# Designing a minibinder for a CARDB domain

A binder for this site has to pair with the polar backbone of an exposed β-strand, cover the aromatic and aliphatic side chains beside it, and accommodate charges of both signs around the rim. The site belongs to a CARDB domain-containing protein from an Acidobacteriota bacterium. All structures and outcomes here come from computational predictions evaluated at the interface, not from measurements.

Target sequence: MLSVTAVVAEDQQDVVLTGIEVSPAAPSAETLCKLTATIENTGNRAVYSFGFDVEVNGHSLPVYEKQLFLQVIEAGQSEEVALYNFWTSETGRPAPADGKLEVLVRLREARWVEVSDVEEDGETVEVWTPVGDVSGLPQTVELTLELK

Starting minibinder, 93 residues: MKLKLRFVVENPELLEKFKDKILELIKELEEILESGESKSAEIEVEIKSFDELYLVWKIIAELVDQLRENGIKGSWRMYKRPGKARFVIEIKQ

Folding the sequences together gives this model.
Amino acid sequence: MLSVTAVVAEDQQDVVLTGIEVSPAAPSAETLCKLTATIENTGNRAVYSFGFDVEVNGHSLPVYEKQLFLQVIEAGQSEEVALYNFWTSETGRPAPADGKLEVLVRLREARWVEVSDVEEDGETVEVWTPVGDVSGLPQTVELTLELK
Amino acid sequence: MKLKLRFVVENPELLEKFKDKILELIKELEEILESGESKSAEIEVEIKSFDELYLVWKIIAELVDQLRENGIKGSWRMYKRPGKARFVIEIKQ
Repeated sequence: MLSVTAVVAEDQQDVVLTGIEVSPAAPSAETLCKLTATIENTGNRAVYSFGFDVEVNGHSLPVYEKQLFLQVIEAGQSEEVALYNFWTSETGRPAPADGKLEVLVRLREARWVEVSDVEEDGETVEVWTPVGDVSGLPQTVELTLELK
Repeated sequence: MKLKLRFVVENPELLEKFKDKILELIKELEEILESGESKSAEIEVEIKSFDELYLVWKIIAELVDQLRENGIKGSWRMYKRPGKARFVIEIKQ
């Protein structure tokens, strides 16, 4: 008798890089592309301060570091976050071999934070308390697109 | 030990606004470290924009990372209200 229920492993990944998207999906050699990632937080705390590495055709790209540092994903939520906008002509393409755009995104780090309200001198004050680093990182997602 | 700002600042004019308070905080932290005592230091700043919050918060986080890299138990806590943020850095030795 084989009935296998997928049992969540003891080392759950509470923060998951579930995918990336490049828009437009069929870029030409001179297209401004928007790169986004989808991050799911299934943990019981908020997560913030996302560190990403991005490569296109083997070349590292910058990311929106300020926005990613300040991005908060509440417990139980998923968010699409912008990583960078890039021109296909500016990615430092390898020698023209196959007309492909190879995108690699690595979620390298993220941090747990607790946010609560306290009363201070008759005012409500928002208190942010770091709790630790997210485990189960890095995570990598790759996407290959054909250039028109 | 000496604490340093180890990241590139996009807008040096913005940093200049907070520089004196940040340097005072760094001096206070260095005095705590030299004393060997477990103490906290704090800084309170007026924050008028998203960019100001990012700058100050990033500096605080980087200072705490620096402490941890050197084996010092450090943490930060932020008390945020409209127009103002207070950061407390606790050092346990």

In the starting model, the binder's second strand runs along a target strand, with backbone hydrogen bonds from its Met78 and Lys80 to target Trp128 and Glu126. Its second helix lies across target Lys66, Phe69 and Leu70. Each mutant is built on and compared with the current lead, the best design so far.

## Tyr54Glu and Arg86Asn

What happens when the binder trades a helix tyrosine for glutamate and a strand arginine for asparagine?

Predicted binding is far weaker, and the starting design stays the current lead. Binder Tyr54 normally rests against target Lys66, Phe69 and Leu70, while binder Arg86 forms a salt bridge with target Glu120. The mutant cannot be placed reliably, so its contacts are unknown. Lost packing and a lost charge pair are both plausible causes.

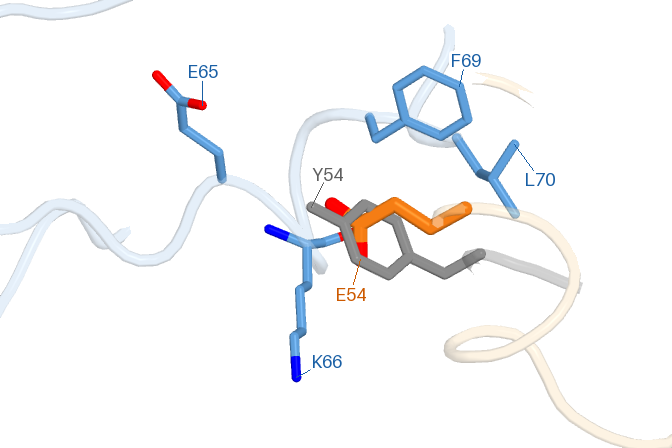
Tyr54Glu, with the old side chain in gray, the new one in orange, and target Glu65, Lys66, Phe69 and Leu70 in blue. The close-ups each come from a single predicted structure, whose polar contacts are dashed; only those that persist from model to model count as bonds in the text.

## Leu15Phe and Phe50Lys

How does the binder respond to gaining a phenylalanine in its first helix and exchanging one for lysine in its second?

Computed binding goes up sharply, and both substitutions pass into the current lead. Binder Phe50 touches target Lys66 and Leu70, whereas its replacement touches only Leu70. Binder position 15 makes no consistent target contact in either form. The contacts do not explain the gain, and neither substitution can be credited alone.

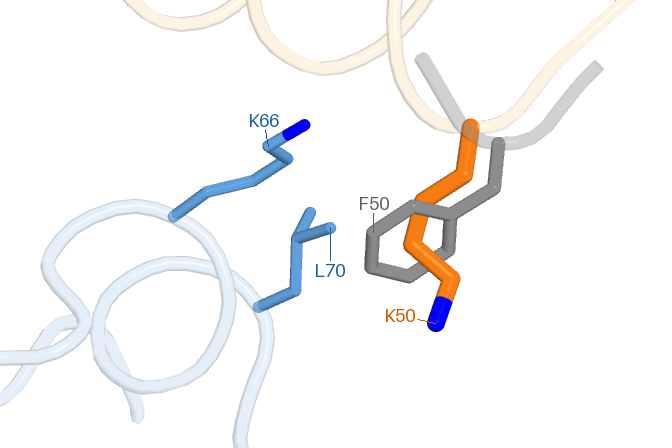
Phe50Lys beside target Lys66 and Leu70.

## Trp76Val and Lys80Asn

What do shorter side chains do at these positions in the binder's pairing strand?

They are predicted to be strongly deleterious and are dropped. Binder Trp76 spans target Tyr48, Trp128 and Pro130, but valine reaches only the proline. Binder Asn80 keeps the backbone hydrogen bond to target Glu126 without lysine's salt bridge. Binder Trp57 also leaves target Leu70 and Trp128 and picks up Pro130, suggesting that the disturbance spreads to the helix.

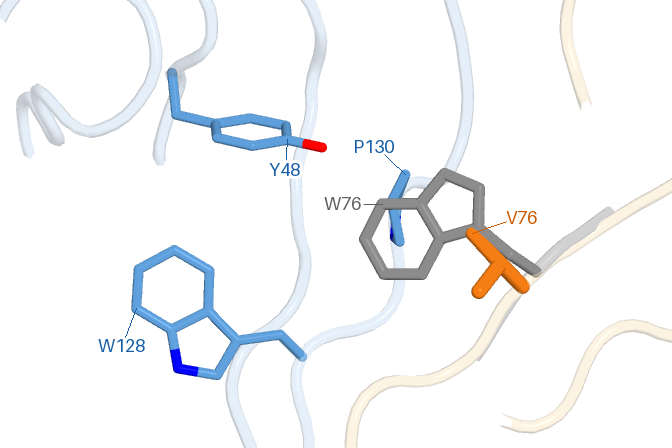
Trp76Val with target Tyr48, Trp128 and Pro130.

## Trp57Leu and Met78Asp

What follows from placing leucine in the binder's second helix and aspartate in its pairing strand?

Computed binding falls steeply, leaving the current lead unchanged. Binder Trp57 ordinarily lies against target Tyr48, Phe69, Leu70 and Trp128, and binder Met78 shares that last contact. No dependable bound arrangement emerges for the mutant. Shrinking one hydrophobic side chain and charging another probably suits this nonpolar patch poorly.

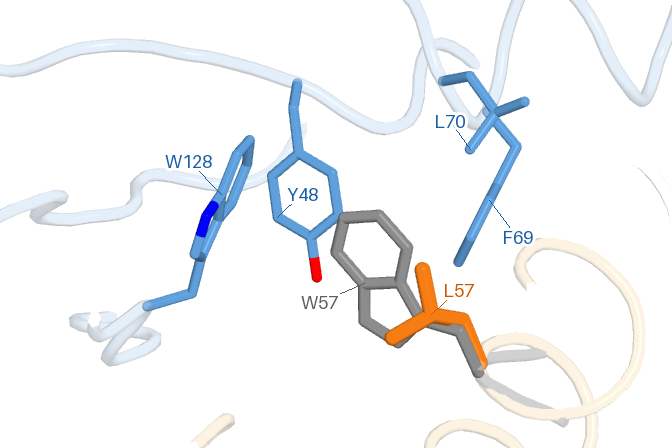
Trp57Leu laid onto the earlier design's pose, with target Tyr48, Phe69, Leu70 and Trp128.

## Tyr54Trp and Lys58Ser

How does a larger ring fare alongside a small polar residue one helical turn away?

Predicted binding is weaker, so neither is kept. The binder shifts, and its position 54 moves from target Lys66 and Phe69 to Gln71, Val72 and Trp128. Binder Ser58 lacks lysine's contact with target Phe69, and binder Trp76 parts from target Trp128. The new packing apparently does not repay what is lost.

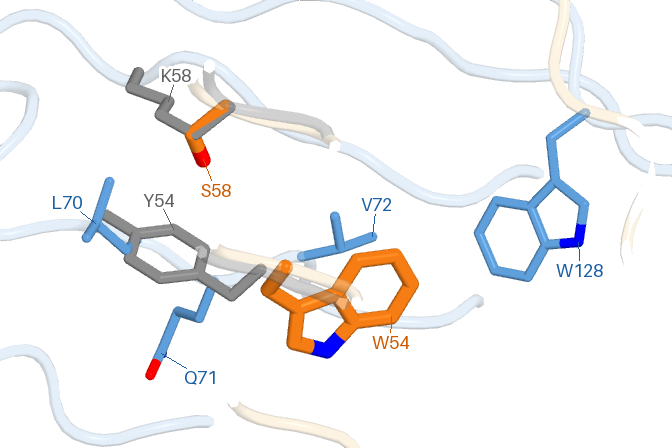
Tyr54Trp and Lys58Ser, with the old binder laid onto the new pose near target Leu70, Gln71, Val72 and Trp128.

## Trp57Met and Arg77His

What comes of methionine at binder position 57 and histidine at 77?

The pair is predicted to be deleterious and is set aside. Of the tryptophan's target partners, methionine retains only Trp128, perhaps because a thin chain cannot cover the surface that a broad ring does. On the binder strand, histidine touches target Thr129 where arginine touches Val127.

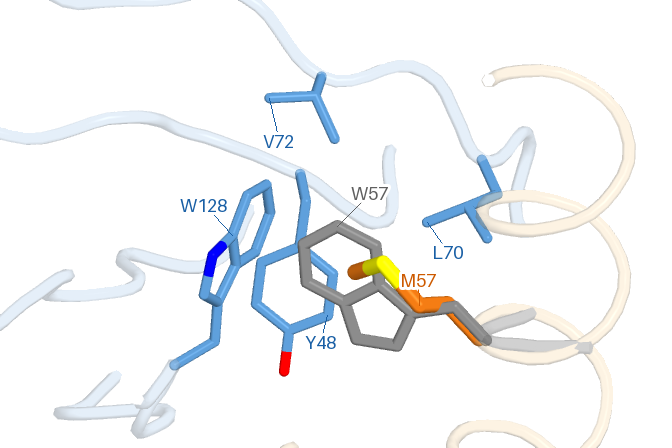
Trp57Met, with the old binder superimposed on the new pose beside target Tyr48, Leu70, Val72 and Trp128.

## Lys50Asp and Trp57Phe

What if the binder's second helix takes a reversed charge and a smaller aromatic ring?

Computed binding goes down a long way, and the current lead stands. Binder Asp50 only grazes target Leu70, against which lysine packs. Binder Phe57 keeps target Tyr48, Phe69 and Trp128 but loses Leu70, while binder Trp76 comes away from target Tyr48 and Trp128. Ring shape may matter here, though the charge reversal could also be responsible.

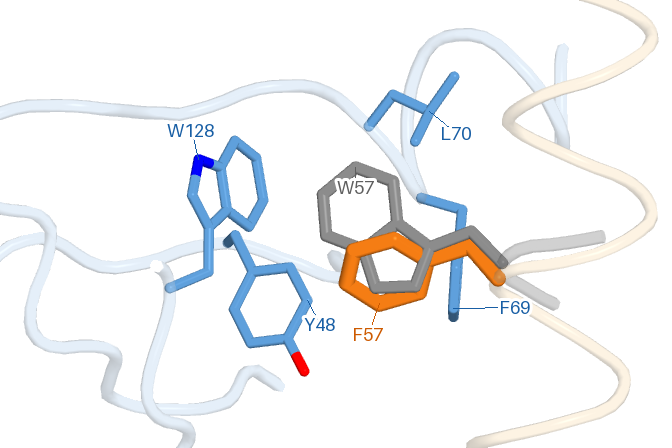
Trp57Phe among target Tyr48, Phe69, Leu70 and Trp128.

## Met1Pro and Lys19Leu

How do substitutions at the binder's amino terminus and in its first helix play out?

Predicted binding is much weaker, and both are discarded. Neither position consistently touches the target before or after. Binder Arg81 loses its packing against target Val125, but that hardly explains so large an effect.

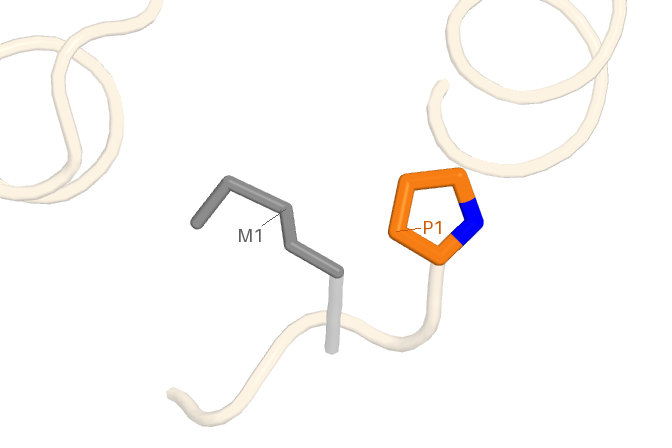
Met1Pro, with the old binder laid onto the new pose and no target residue close enough to draw.

## Lys50Gln and Asp51Ser

What is the effect of neutralizing adjacent charges on the binder's second helix?

It is predicted to be deleterious, so the charges stay. Binder position 50 exchanges packing on target Leu70 for contact with Phe69 and a hydrogen bond to the Lys66 backbone. Binder Ser51 scarcely reaches target Lys66, the aspartate's salt-bridge partner. The whole binder shifts, taking its Trp57 off target Leu70 and Trp128, which may add to the cost.

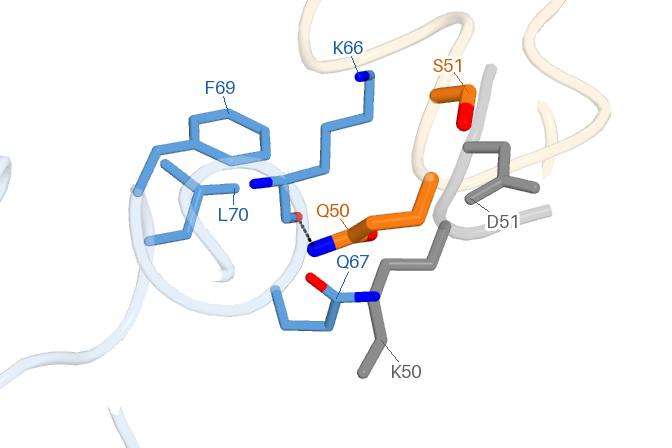
Lys50Gln and Asp51Ser near target Lys66, Gln67, Phe69 and Leu70.

## Leu55Glu and Gly74Ala

How does the binder fare with a new acid on its second helix and an added methyl group on its pairing strand?

Computed binding goes down, and the mutant is dropped. Neither position has a lasting target contact in either design. Binder Glu10 now sits near target Glu65, and repulsion between these acids may contribute, although the link to the substitutions is unclear.

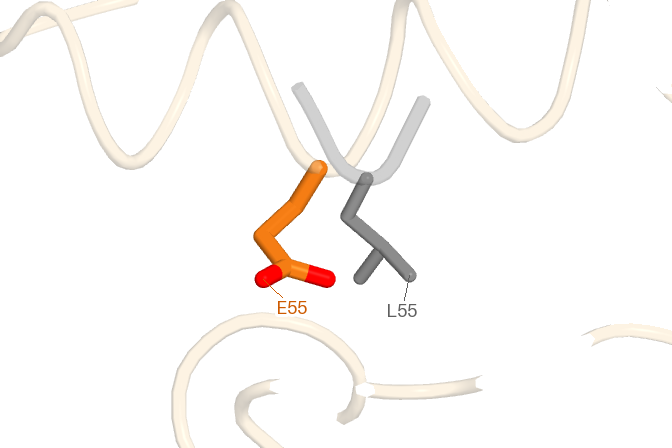
Leu55Glu, with no target residue near enough to be shown.

## Phe7Met and Arg77Gln

What results from methionine in a binder loop and glutamine in the pairing strand?

The result is weaker predicted binding, and neither carries forward. Binder position 7 has no regular target partner before or after. Binder Gln77 keeps arginine's contact with target Val127 and adds packing and a hydrogen bond to Thr129. However, binder Trp76 loses target Tyr48 and Trp128, which may outweigh the local gain.

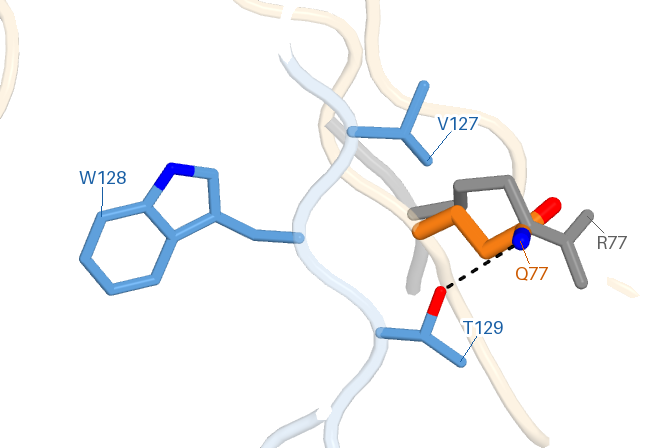
Arg77Gln alongside target Val127, Trp128 and Thr129.

## Trp57Asn and Met78Ile

What happens with a small amide at binder position 57 and a branched hydrophobic residue at 78?

This combination is predicted to be highly deleterious and is rejected. Binder Ile78 preserves methionine's backbone hydrogen bond and packing with target Trp128. Binder Asn57, in contrast, holds only target Phe69, giving up Tyr48, Leu70 and Trp128. Binder Trp76 also separates from target Tyr48 and Trp128, so poorer coverage of these rings is a likely cause.

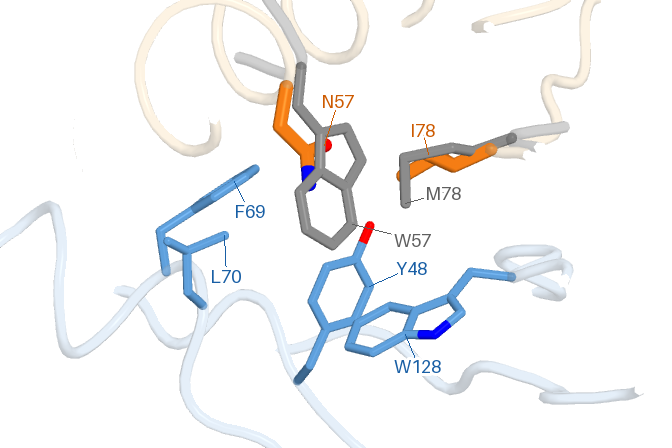
Trp57Asn and Met78Ile with target Tyr48, Phe69, Leu70 and Trp128.

## Trp57Leu and Glu69Asp

How does leucine at binder position 57 behave when paired with a shorter acid further along the helix?

Predicted binding is weaker, and the current lead is retained. Leucine keeps target Leu70 and Trp128 but misses Tyr48 and Phe69, while binder position 69 has no persistent target contact either way. The decline is smaller than when Trp57Leu accompanies Met78Asp, suggesting that the aspartate at binder position 78 carries a cost of its own.

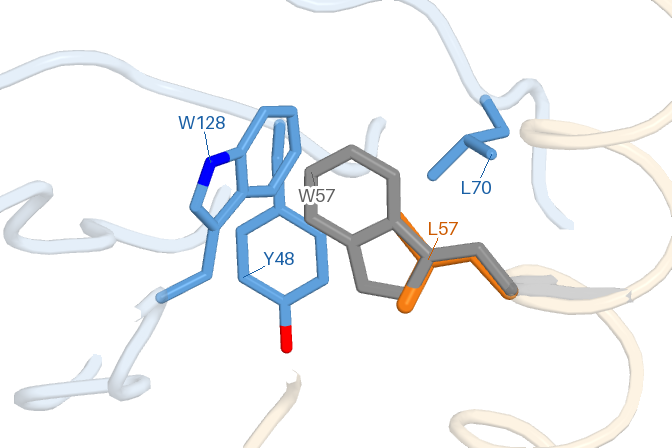
Trp57Leu, with the old binder overlaid on the new pose beside target Tyr48, Leu70 and Trp128.

## Trp76Met and Lys80Asn

What if methionine at binder position 76 accompanies asparagine at 80?

Computed binding drops heavily, and both are left behind. The pose shifts, and methionine, like valine, keeps target Pro130 while losing Tyr48 and Trp128. Binder Asn80 retains the backbone pairing with target Glu126 and replaces the salt bridge with a hydrogen bond. Since this mutant and the valine one both carry Lys80Asn, the effects of losing the ring and the charge cannot be separated.

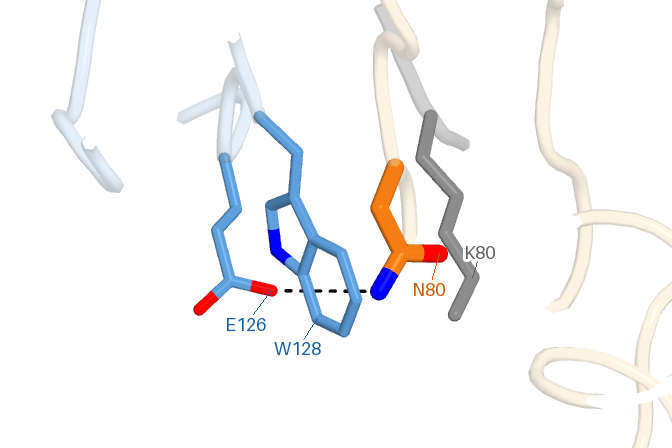
Lys80Asn next to target Glu126 and Trp128.

## Lys58Glu and Arg81Lys

How does a charge reversal on the binder helix combine with a charge-preserving swap on the strand?

Together they make predicted binding far weaker, so neither is adopted. Binder position 58 moves from target Phe69 to Leu68. Binder Lys81 keeps target Glu120 and Val125 but loses the salt bridge to Glu123, possibly because arginine's broad guanidinium group spans neighboring acids better. Binder Trp76 again loses target Tyr48 and Trp128.

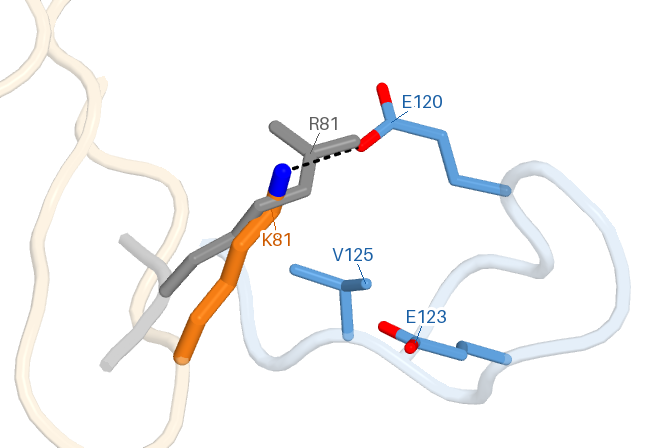
Arg81Lys with target Glu120, Glu123 and Val125.

## Asp51Trp and Tyr54Glu

What happens when acidic and aromatic character change places on the binder's second helix?

The exchange is predicted to be severely deleterious and is not kept. Binder Trp51 finds no stable target contact to replace the salt bridge with target Lys66. Binder Glu54 touches target Leu70 instead of Lys66 and Phe69, a seemingly poor setting for a carboxylate. Binder Trp76 also slips off target Tyr48 and Trp128.

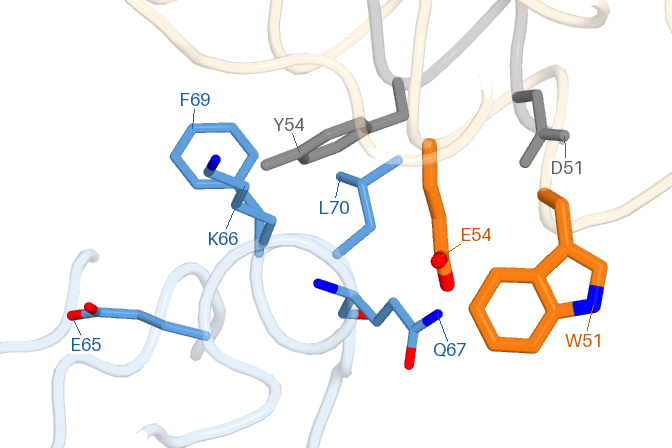
Tyr54Glu and Asp51Trp near target Glu65, Lys66, Gln67, Phe69 and Leu70.

## Leu53Phe and Ala61Val

What do bulkier nonpolar side chains do at these positions in the binder's second helix?

They are predicted to be beneficial, and the mutant becomes the current lead. Neither original residue steadily touches the target, but binder Phe53 reaches target Trp128 and binder Val61 meets target Leu68. Binder Lys58 and Lys80 also gain packing against target Leu68 and Trp128, respectively. The pair appears to widen the hydrophobic interface, though each substitution's share is unknown.

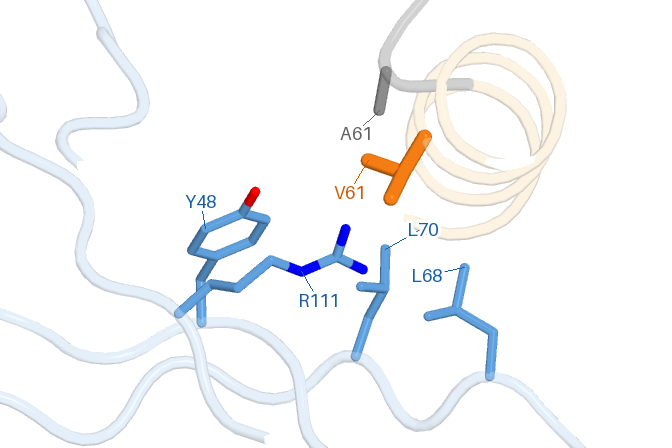
Ala61Val with target Tyr48, Leu68, Leu70 and Arg111.

## Phe53Tyr and Asp65Glu

How does the binder respond to a hydroxyl on its ring at position 53 and a longer acid at 65?

Computed binding goes down, and the current lead stays. Binder Tyr53 only brushes target Trp128, where phenylalanine packs, perhaps because the hydroxyl is awkward to accommodate. Binder Glu65 keeps the salt bridge to target Arg111 and adds contact with Leu68. A salt bridge appears between binder Arg68 and target Asp133, but binder Lys58 and Lys80 lose their packing on target Leu68 and Trp128.

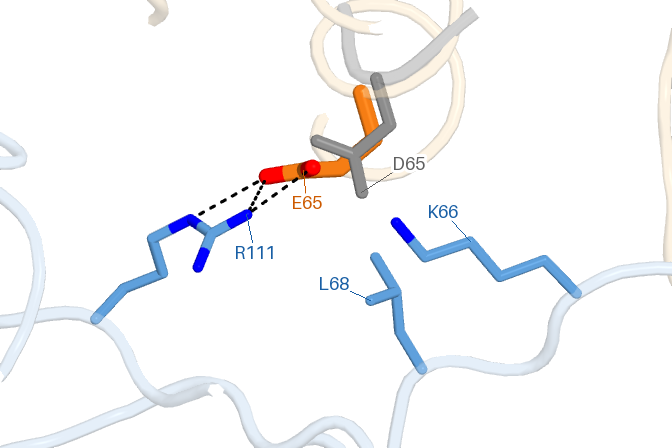
Asp65Glu beside target Lys66, Leu68 and Arg111.

## The resulting design

The best design overall carries Leu15Phe, Phe50Lys, Leu53Phe and Ala61Val. Its interface is modelled with confidence, and its predicted binding is far stronger than that of the starting design.

Final sequence: MKLKLRFVVENPELFEKFKDKILELIKELEEILESGESKSAEIEVEIKSKDEFYLVWKIIVELVDQLRENGIKGSWRMYKRPGKARFVIEIKQ

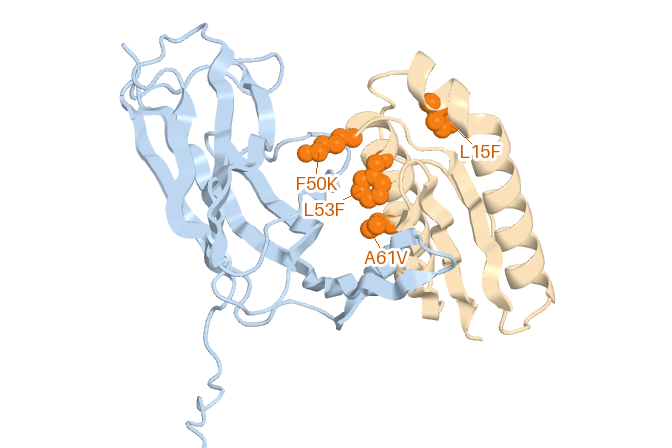
The whole final complex, with the target in pale blue, the binder in pale orange and the side chains that differ from the start as orange spheres.

## What this target wants from a binder

The predictions favor broad hydrophobic coverage around target Tyr48 and Trp128. In the final model, binder Trp57 and Trp76 each touch both rings, with the former extending to target Leu70 and Val72 and the latter to Pro130. Every mutant that replaces either tryptophan has weaker predicted binding, although each also carries another substitution. Around them, the favored binder has aromatic Phe53 on target Trp128, aromatic Tyr54 on target Leu70, and compact Val61 and long-chained Lys58 on target Leu68.

Along the strand, the models favor backbone pairing from binder Met78 and Lys80 to target Trp128 and Glu126, supported by binder Arg77 and Tyr79 lying against target Val127. At the rim they favor complementary charges: binder Arg81 for target Glu120 and Glu123, and binder Asp65 for target Arg111. Binder Phe15 and Lys50 are favored as a pair, although neither has a consistent target contact in the final model.

The predictions argue against shrinking the binder's interface tryptophans, placing acids at its positions 54, 58 or 78, and accepting a new peripheral contact at the expense of packing on target Tyr48 and Trp128.